# Mutating a nanobody against ribosome hibernation promoting factor

The surface this nanobody covers on ribosome hibernation promoting factor, from Gammaproteobacteria, is mostly helical, with an adjoining strand and loop. Its hydrophobic center is bordered by acidic, basic and aromatic side chains.

Target sequence: MQIRINGQQNGQQLDVTESLKEYVSGKMAKLERHFEQINNVRIVLNVRKTNQTAEASLVLNGKEAYAKSQHDDMYAAIDLLVAKLDRQVIKHKEKLIKY

Starting nanobody: QVQLQESGGGLVQAGGSLRLSCAASGSLGDIVVMGWYRQAPGKEREFVATINSGGHARYADSVKGRFTISRDNAKNTVYLQMNSLKPEDTAVYYCAVWAFNPFPPDTIDEYWGQGTQVTVSS

This is the structural model for those sequences.
Amino acid sequence: MQIRINGQQNGQQLDVTESLKEYVSGKMAKLERHFEQINNVRIVLNVRKTNQTAEASLVLNGKEAYAKSQHDDMYAAIDLLVAKLDRQVIKHKEKLIKY
Amino acid sequence: QVQLQESGGGLVQAGGSLRLSCAASGSLGDIVVMGWYRQAPGKEREFVATINSGGHARYADSVKGRFTISRDNAKNTVYLQMNSLKPEDTAVYYCAVWAFNPFPPDTIDEYWGQGTQVTVSS
Repeated sequence: MQIRINGQQNGQQLDVTESLKEYVSGKMAKLERHFEQINNVRIVLNVRKTNQTAEASLVLNGKEAYAKSQHDDMYAAIDLLVAKLDRQVIKHKEKLIKY
Repeated sequence: QVQLQESGGGLVQAGGSLRLSCAASGSLGDIVVMGWYRQAPGKEREFVATINSGGHARYADSVKGRFTISRDNAKNTVYLQMNSLKPEDTAVYYCAVWAFNPFPPDTIDEYWGQGTQVTVSS
């Protein structure tokens, strides 16, 4: 799984810390346990003093999936984001298991 | 519908300890993040600690090394062990939960408790 992670603050590009990159990558790697055909993963982390935003787009076997989450702690925002994506990945996998 | 029941607050001397508990019950789906917030009189509510379902905890700088968050996923309960308490820790402490809505669509909602008073005297 190739993951592109971008950071932003006030609309400007921001370098994402190595610890955040490792955290995001570790959480996203667990999604592959459900569905191996996850492509074009793009994650944007928007840093603010009190309201962090994490959003992601990815492709599940040719179909787009998108989620966005907010929390005052960026790691929690990432946890919420990945939980939403995991549900979409599972739902997509279940649709592929036709009768 | 959803109820967050906090307990464990009270009056304690500076340097003392308290353990807060918060149990979530009602019509909620999987709990992703649980946390504690506090609000002192005349101040904005501030972040204290969060913990995800895998046990990863984050703390505000002001409480690092003194407070420990933990959770029991089977009981949908989060705890806050508060050690080495200071008068500036005096506040109403709120439990917060981010959980999936069990009713479709699958969204994550945030829920708040009513708060428990912690008072630290000199």

Numbering runs sequentially along each chain and follows no antibody scheme. The target's helices present Ala76, Leu80 and Ala83 among Tyr23, Tyr75, Asp79, Lys84 and Arg87, while the strand supplies His71 and the loop Asp72 and Asp73.

All structures and changes in binding described here are computed, and none is measured. Each trial mutates the best design so far and is compared with it.

## Trial 1: His56Arg and Pro104Ser

The binder's His56, in CDR2, rests against target Tyr23, while Pro104 in CDR3 has no lasting contact. In the double variant, the binder's predicted hold on the target is stronger, and both mutations are kept.

Arg56 still lies against Tyr23, and Ser104 stays off the target. The contacts do not explain the gain, and neither mutation can be credited alone.

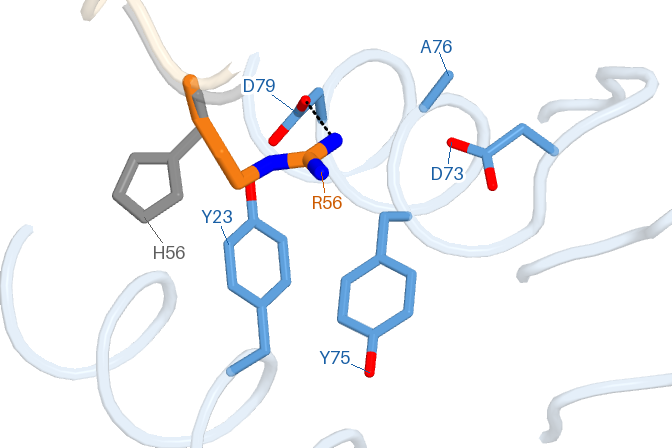
His56Arg near target Tyr23, Tyr75 and Asp79, with the old side chain in gray, the new one in orange and target residues in blue. Each close-up shows one of several predicted models, with close polar atoms joined by dashes; some don't hold up in repeat predictions, and the text doesn't count them.

## Trial 2: Arg58Phe

Arg58, in CDR2, forms a salt bridge with target Asp73 and leans on Tyr75. The Arg58Phe variant's predicted affinity decreases, so it is set aside.

Phe58 touches target Tyr23 and Tyr75 but leaves Asp73, and binder Phe100 loses target Lys84. A rigid, bulky ring may fit poorly beside this acidic loop.

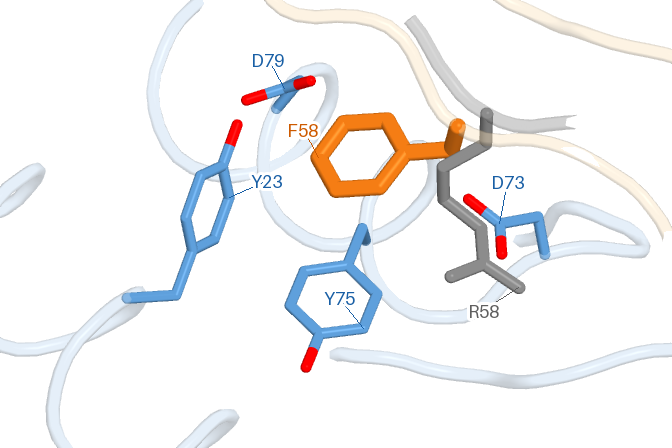
Arg58Phe with target Tyr23, Asp73 and Tyr75.

## Trial 3: Asp106Ser

Asp106, in CDR3, makes a salt bridge with target Lys91. Asp106Ser likely makes the nanobody a tighter binder, and it is carried forward.

Ser106 only grazes target Lys84 and Arg87, and binder Phe100 slips off Lys84. No new contact accounts for the gain. Possibly the salt bridge does not repay the cost of stripping water from its charges.

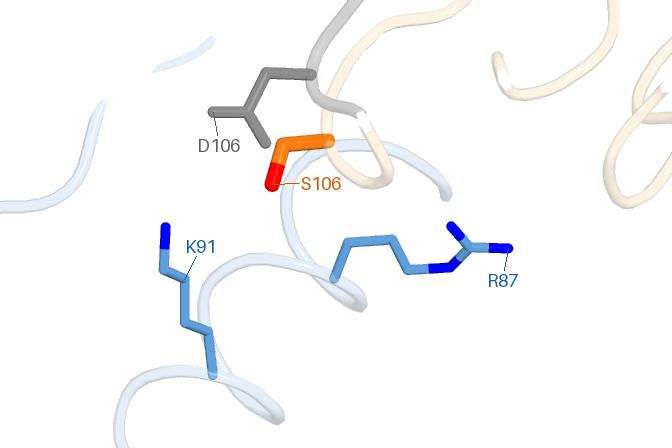
Asp106Ser with target Arg87 and Lys91.

## Trial 4: Asp30Gln

Asp30, in CDR1, pairs its charge with target Arg87. Should the binder carry Asp30Gln, its affinity is expected to hold roughly steady. Asp30 stays.

Gln30 hardly reaches Arg87. Elsewhere, binder Thr50 meets target Asp73 and binder Val32 leaves target Asp79. The salt bridge seems to contribute little on balance.

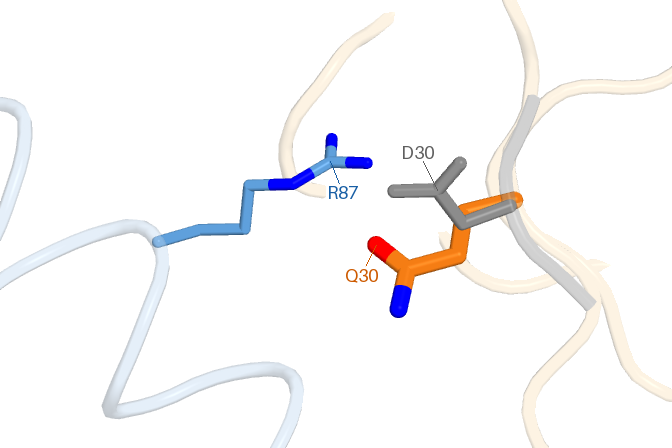
Asp30Gln beside target Arg87.

## Trial 5: Pro105Glu

Pro105, in CDR3, hydrogen-bonds to target Arg87 through its backbone. Judged against the best design so far, the Pro105Glu variant's modelled hold is looser, and the mutation is dropped.

Glu105 keeps that bond and adds a salt bridge with target Lys91. Other contacts shift both ways, with binder Phe47 and Thr50 leaving target Asp72 and His71. As at position 106, an acid reaching for Lys91 may cost more than it returns.

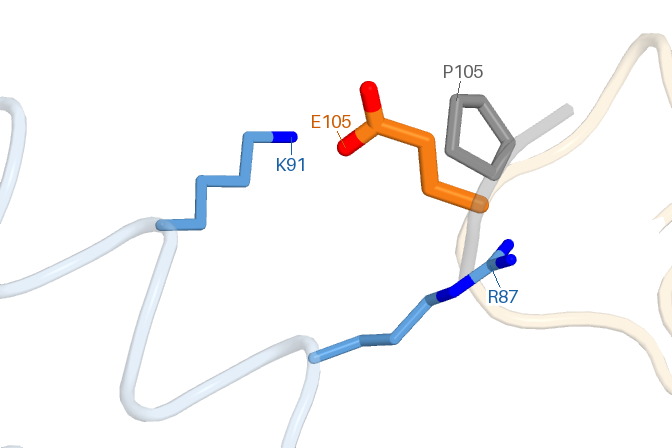
Pro105Glu with target Arg87 and Lys91.

## Trial 6: Arg58Gly

Binder Arg58 still contacts target Tyr75 and pairs with Asp73. In the Arg58Gly variant, the computed hold on the target is stronger, making this the best design so far.

Gly58 scarcely touches Asp73, but binder Thr50 now rests against that residue. Framework Tyr37 trades a hydrogen bond with target His71 for one with Asp72, against which it also packs. Removing the side chain plausibly lets the binder settle onto the target's loop, which a phenylalanine would obstruct.

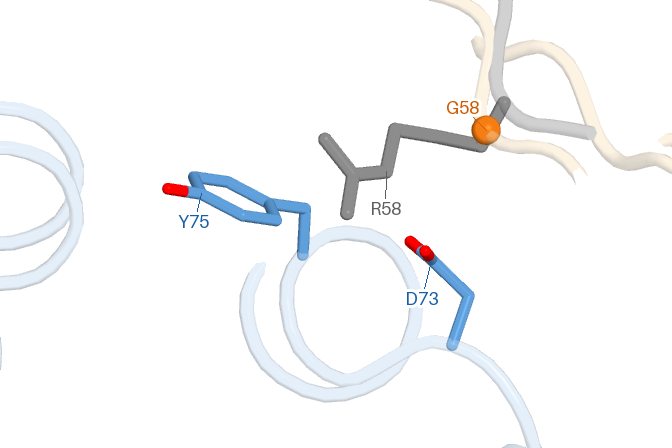
Arg58Gly with target Asp73 and Tyr75.

## Trial 7: Ile108Gln

Ile108, in CDR3, lies against target Leu80 and Lys84. The Ile108Gln variant's predicted affinity decreases, and isoleucine is retained.

Gln108 finds no stable contact. Target Arg87 gains a salt bridge with binder Asp109 but loses its bonds to Asp30 and Pro105, and binder Asn52 no longer packs against target Asp79. The branched hydrocarbon probably anchors CDR3 on Leu80 in a way a polar amide cannot.

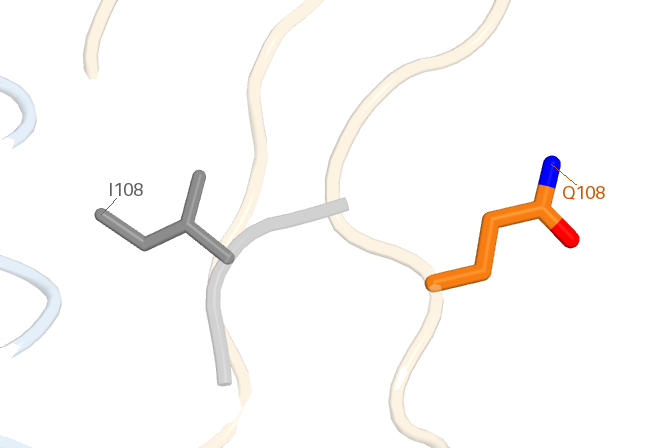
Ile108Gln with the old binder laid onto the new pose and no target residue near enough to draw.

## Trial 8: Val32Ile and Asn52Gln

Val32, in CDR1, covers target Asp79, Leu80 and Ala83, and Asn52, in CDR2, hydrogen-bonds to target Tyr23 and Asp79. Together the mutations likely make the binder neither tighter nor looser, and neither is kept.

Ile32 covers the same residues. Gln52 preserves both hydrogen bonds, adds one to the backbone of target Tyr75, and touches Tyr75 and Ala76. The longer side chains appear to fit, though their extra contacts bring no net gain.

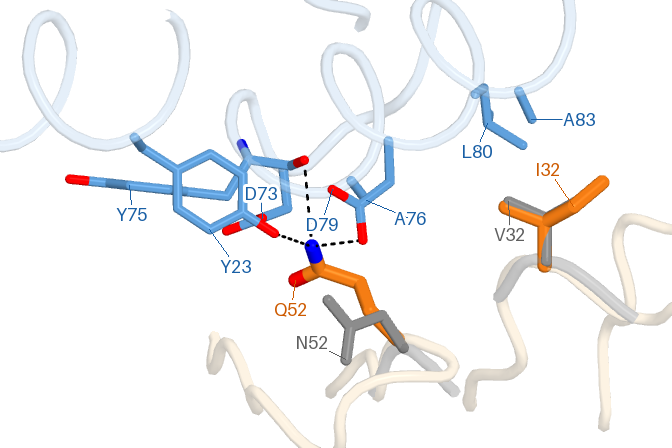
Val32Ile and Asn52Gln among target Tyr23, Tyr75, Asp79, Leu80 and Ala83.

## Trial 9: Asp30Gln

Asp30 still forms its salt bridge with target Arg87, now in a binder containing Gly58. Should this binder carry Asp30Gln, its predicted affinity will stay about level. Asp30 again remains.

This time Gln30 hydrogen-bonds to Arg87. Similar results in two backgrounds suggest that the negative charge is dispensable.

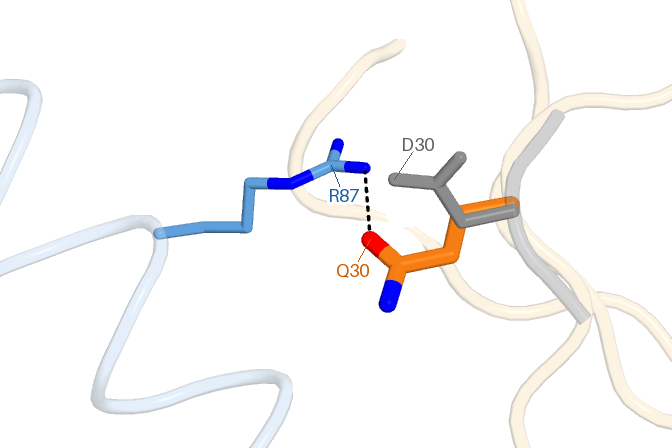
Asp30Gln next to target Arg87.

## Trial 10: Arg56Lys

Binder Arg56 now lies against both target Tyr23 and Tyr75. Compared with the best design so far, the Arg56Lys variant's predicted hold is neither firmer nor looser, so arginine stays.

Lys56 contacts the same tyrosines. Either long, positive side chain probably suits their electron-rich rings.

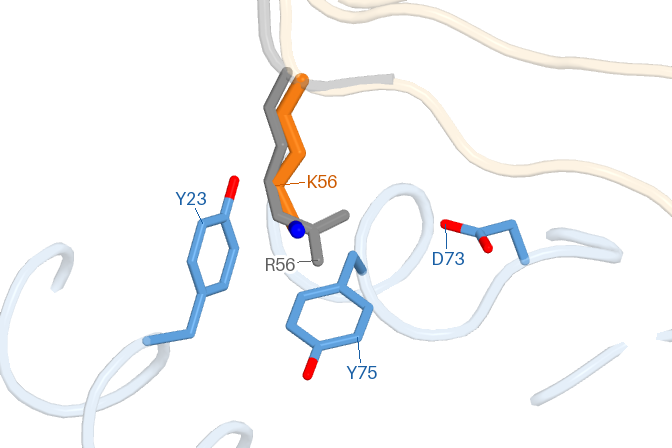
Arg56Lys with target Tyr23, Asp73 and Tyr75.

## Trial 11: Phe100Asp

Phe100, in CDR3, sits against target Ala83 and Arg87. In the Phe100Asp variant, the modelled hold on the target is weaker, and the mutation is discarded.

Asp100 only brushes those residues and forms no salt bridge. Binder Pro105 loses its bond to Arg87, and binder Ile108 leaves target Leu80. The ring seems to provide a broad surface that also steadies the rest of CDR3.

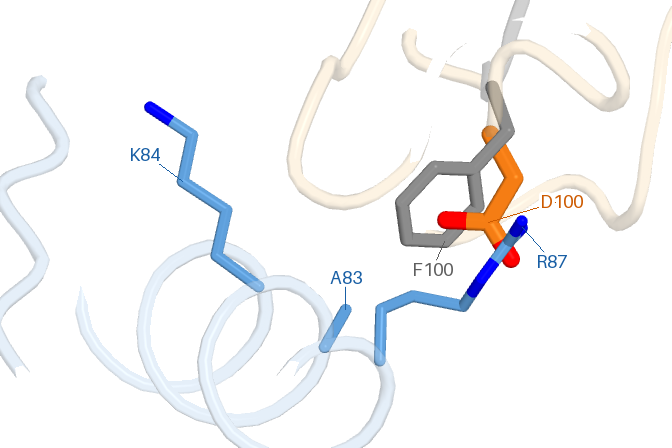
Phe100Asp with target Ala83, Lys84 and Arg87.

## Trial 12: Asn52Ser and Phe100Leu

Binder Asn52 links target Tyr23 and Asp79, while binder Phe100 covers target Ala83 and Arg87. The double variant's predicted affinity decreases sharply, and neither mutation is kept.

Ser52 bonds only to Asp79. Leu100 keeps the ring's partners, but binder Pro105 now touches Arg87 without hydrogen-bonding to it. Either site could be responsible, and this trial cannot separate them.

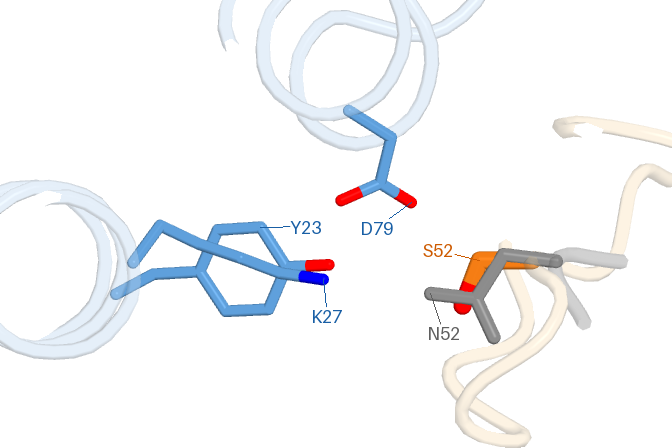
Asn52Ser with target Tyr23, Lys27 and Asp79.

## Trial 13: Phe100Leu

Here only binder Phe100, the ring against target Ala83 and Arg87, is mutated. Phe100Leu likely makes the nanobody a looser binder, so phenylalanine remains.

Leu100 touches both residues, yet binder Pro105 again loses its bond to Arg87. Hydrophobicity alone seems insufficient, perhaps because a flat ring lies better against arginine. The drop is smaller than in trial 12, suggesting that Asn52Ser adds a penalty there.

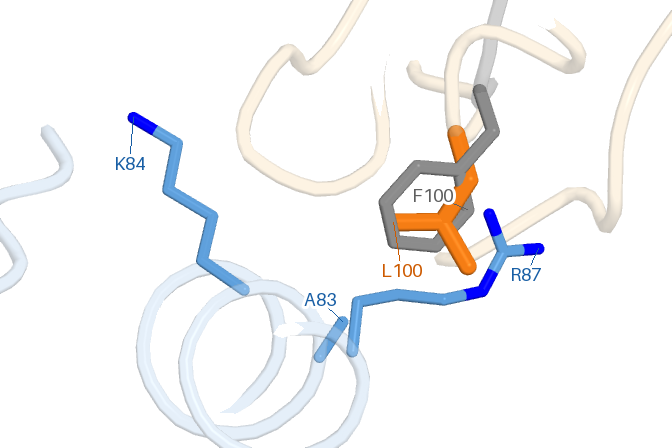
Phe100Leu with target Ala83, Lys84 and Arg87.

## Trial 14: Val32Ile and Phe100Tyr

Binder Val32 contacts target Asp79, Leu80 and Ala83, and binder Phe100 contacts Ala83 and Arg87. Should the binder carry both mutations, its affinity is expected to remain about the same. The best design so far is unchanged.

Both new residues keep these contacts. Tyr100 adds a hydrogen bond to the Ala83 backbone, while binder Asp30 loses its salt bridge with Arg87. The result fits a preference for an aromatic ring at position 100.

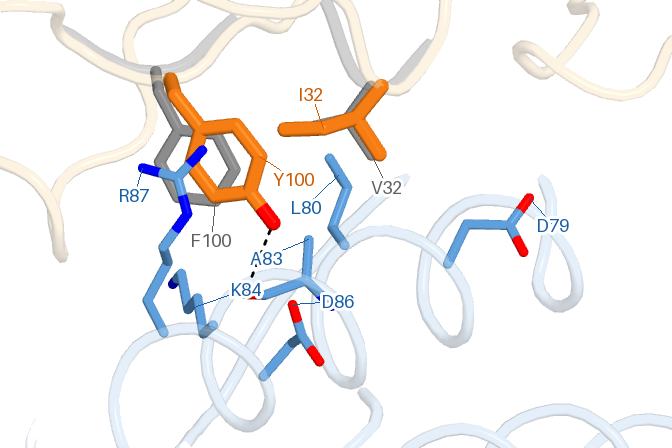
Val32Ile and Phe100Tyr with target Asp79, Leu80, Ala83 and Arg87.

## Trial 15: Ile108Asp

Binder Ile108 spans target Leu80 and Lys84. Judged against the best design so far, the Ile108Asp variant's computed hold is far looser, and it is set aside.

Asp108 forms a salt bridge with Lys84 but abandons Leu80, and binder Pro105 loses its bond to target Arg87. A charge pair apparently cannot replace hydrophobic cover over Leu80, which glutamine also fails to supply.

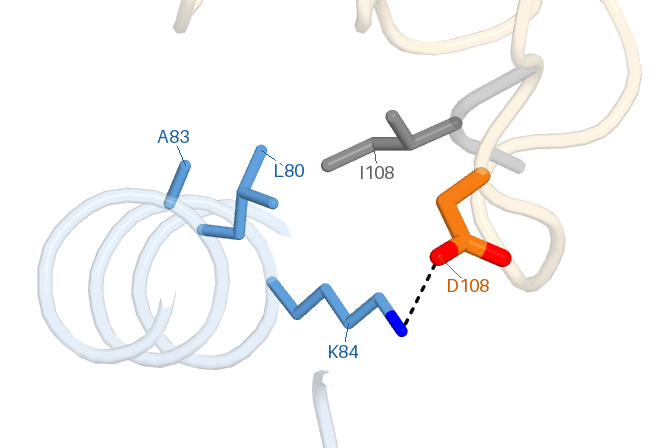
Ile108Asp with target Leu80, Ala83 and Lys84.

## Trial 16: Arg56Asp

Binder Arg56 rests on target Tyr23 and Tyr75. In the Arg56Asp variant, the predicted hold is weaker, so arginine is retained.

Asp56 makes only glancing contact with target Tyr23 and Lys27. It is probably too short to lie across the tyrosines, and its charge may be unwelcome near target Asp73.

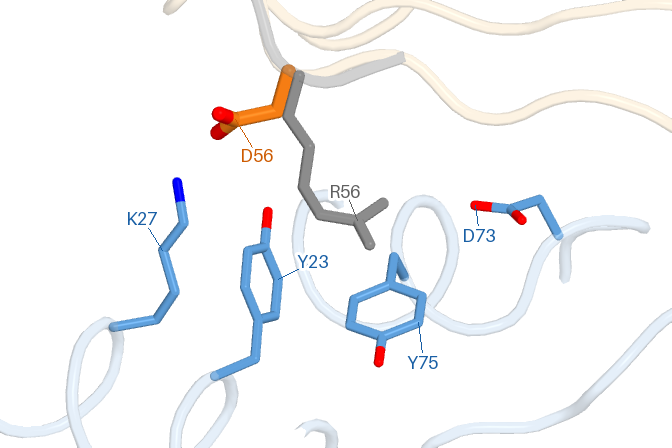
Arg56Asp with target Tyr23, Lys27, Asp73 and Tyr75.

## Trial 17: Asn52Trp and Ile108His

Binder Asn52 hydrogen-bonds to target Tyr23 and Asp79, and binder Ile108 lies on target Leu80 and Lys84. The double variant's predicted affinity decreases steeply, and both mutations are dropped.

The variant has no reliably modelled placement on the target, so its contacts are unknown. Tryptophan may crowd a small polar site, and histidine may cover Leu80 poorly, but neither effect is isolated.

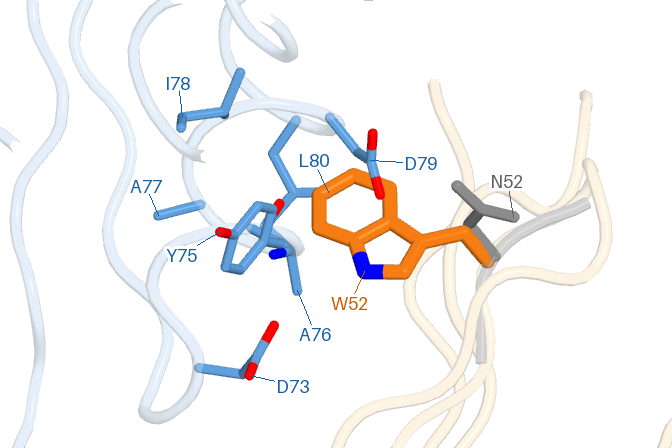
Asn52Trp, with the variant laid onto the earlier design's pose, near target Tyr75, Ala76, Asp79 and Leu80.

## Trial 18: Pro105Gln

Binder Pro105 contacts target Arg87 through a backbone hydrogen bond. Pro105Gln likely leaves the binder neither tighter nor looser, and proline stays.

Gln105 keeps that bond, so the proline ring appears unnecessary. This points to charge as the liability of Glu105, although that trial used a binder still containing Arg58.

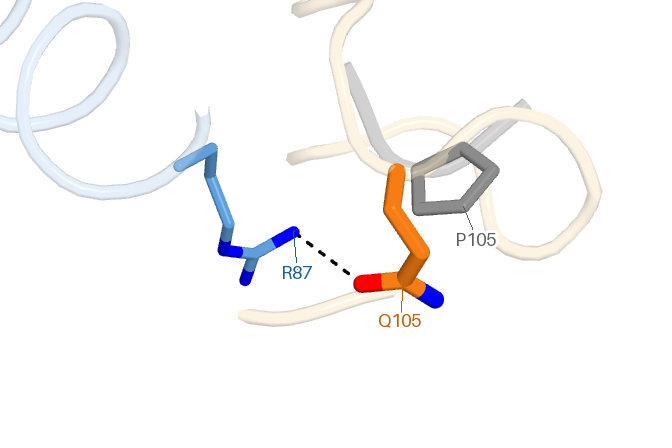
Pro105Gln beside target Arg87.

## What this target wants from a binder

The best design overall comes from trial 6 and carries His56Arg, Arg58Gly, Pro104Ser and Asp106Ser. It is predicted to bind far better than the starting nanobody, with a confidently modelled interface.

Final nanobody: QVQLQESGGGLVQAGGSLRLSCAASGSLGDIVVMGWYRQAPGKEREFVATINSGGRAGYADSVKGRFTISRDNAKNTVYLQMNSLKPEDTAVYYCAVWAFNPFSPSTIDEYWGQGTQVTVSS

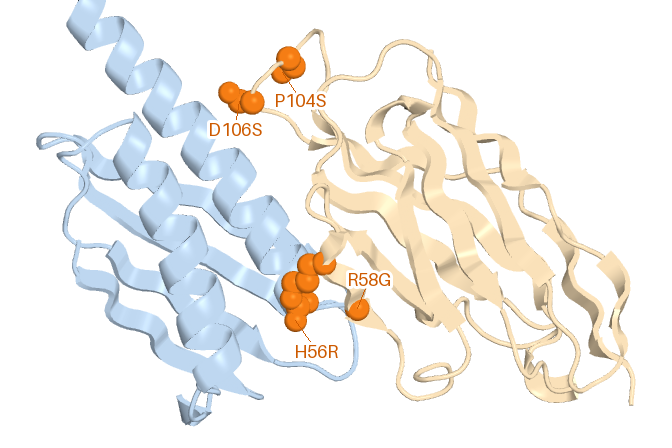
The final complex, with the target in pale blue, the binder in pale orange and the side chains that differ from the start as orange spheres.

The predictions favor hydrophobic cover over the target's Leu80 and Ala83. Binder Ile108 serves better than a polar or acidic replacement, and position 100 prefers an aromatic ring against target Ala83 and Arg87. Binder Val32, Val33 and Trp98 complete this patch, though the last two are untested.

Around that center, they favor an amide at binder position 52 that bonds to both target Tyr23 and Asp79, and a long, positive side chain at 56 against the target's tyrosines. Glycine does best of the residues tried at 58, apparently leaving room for binder Tyr37 and Thr50 to meet the target's acidic loop. Positions 30 and 105 tolerate glutamine, and 106 prefers serine to aspartate.

The predictions argue against a bulky ring at binder position 58 and against acids at 56, 100, 105, 106 and 108. Even where the target offers a lysine, they favor preserving hydrophobic cover and a close fit over adding a salt bridge.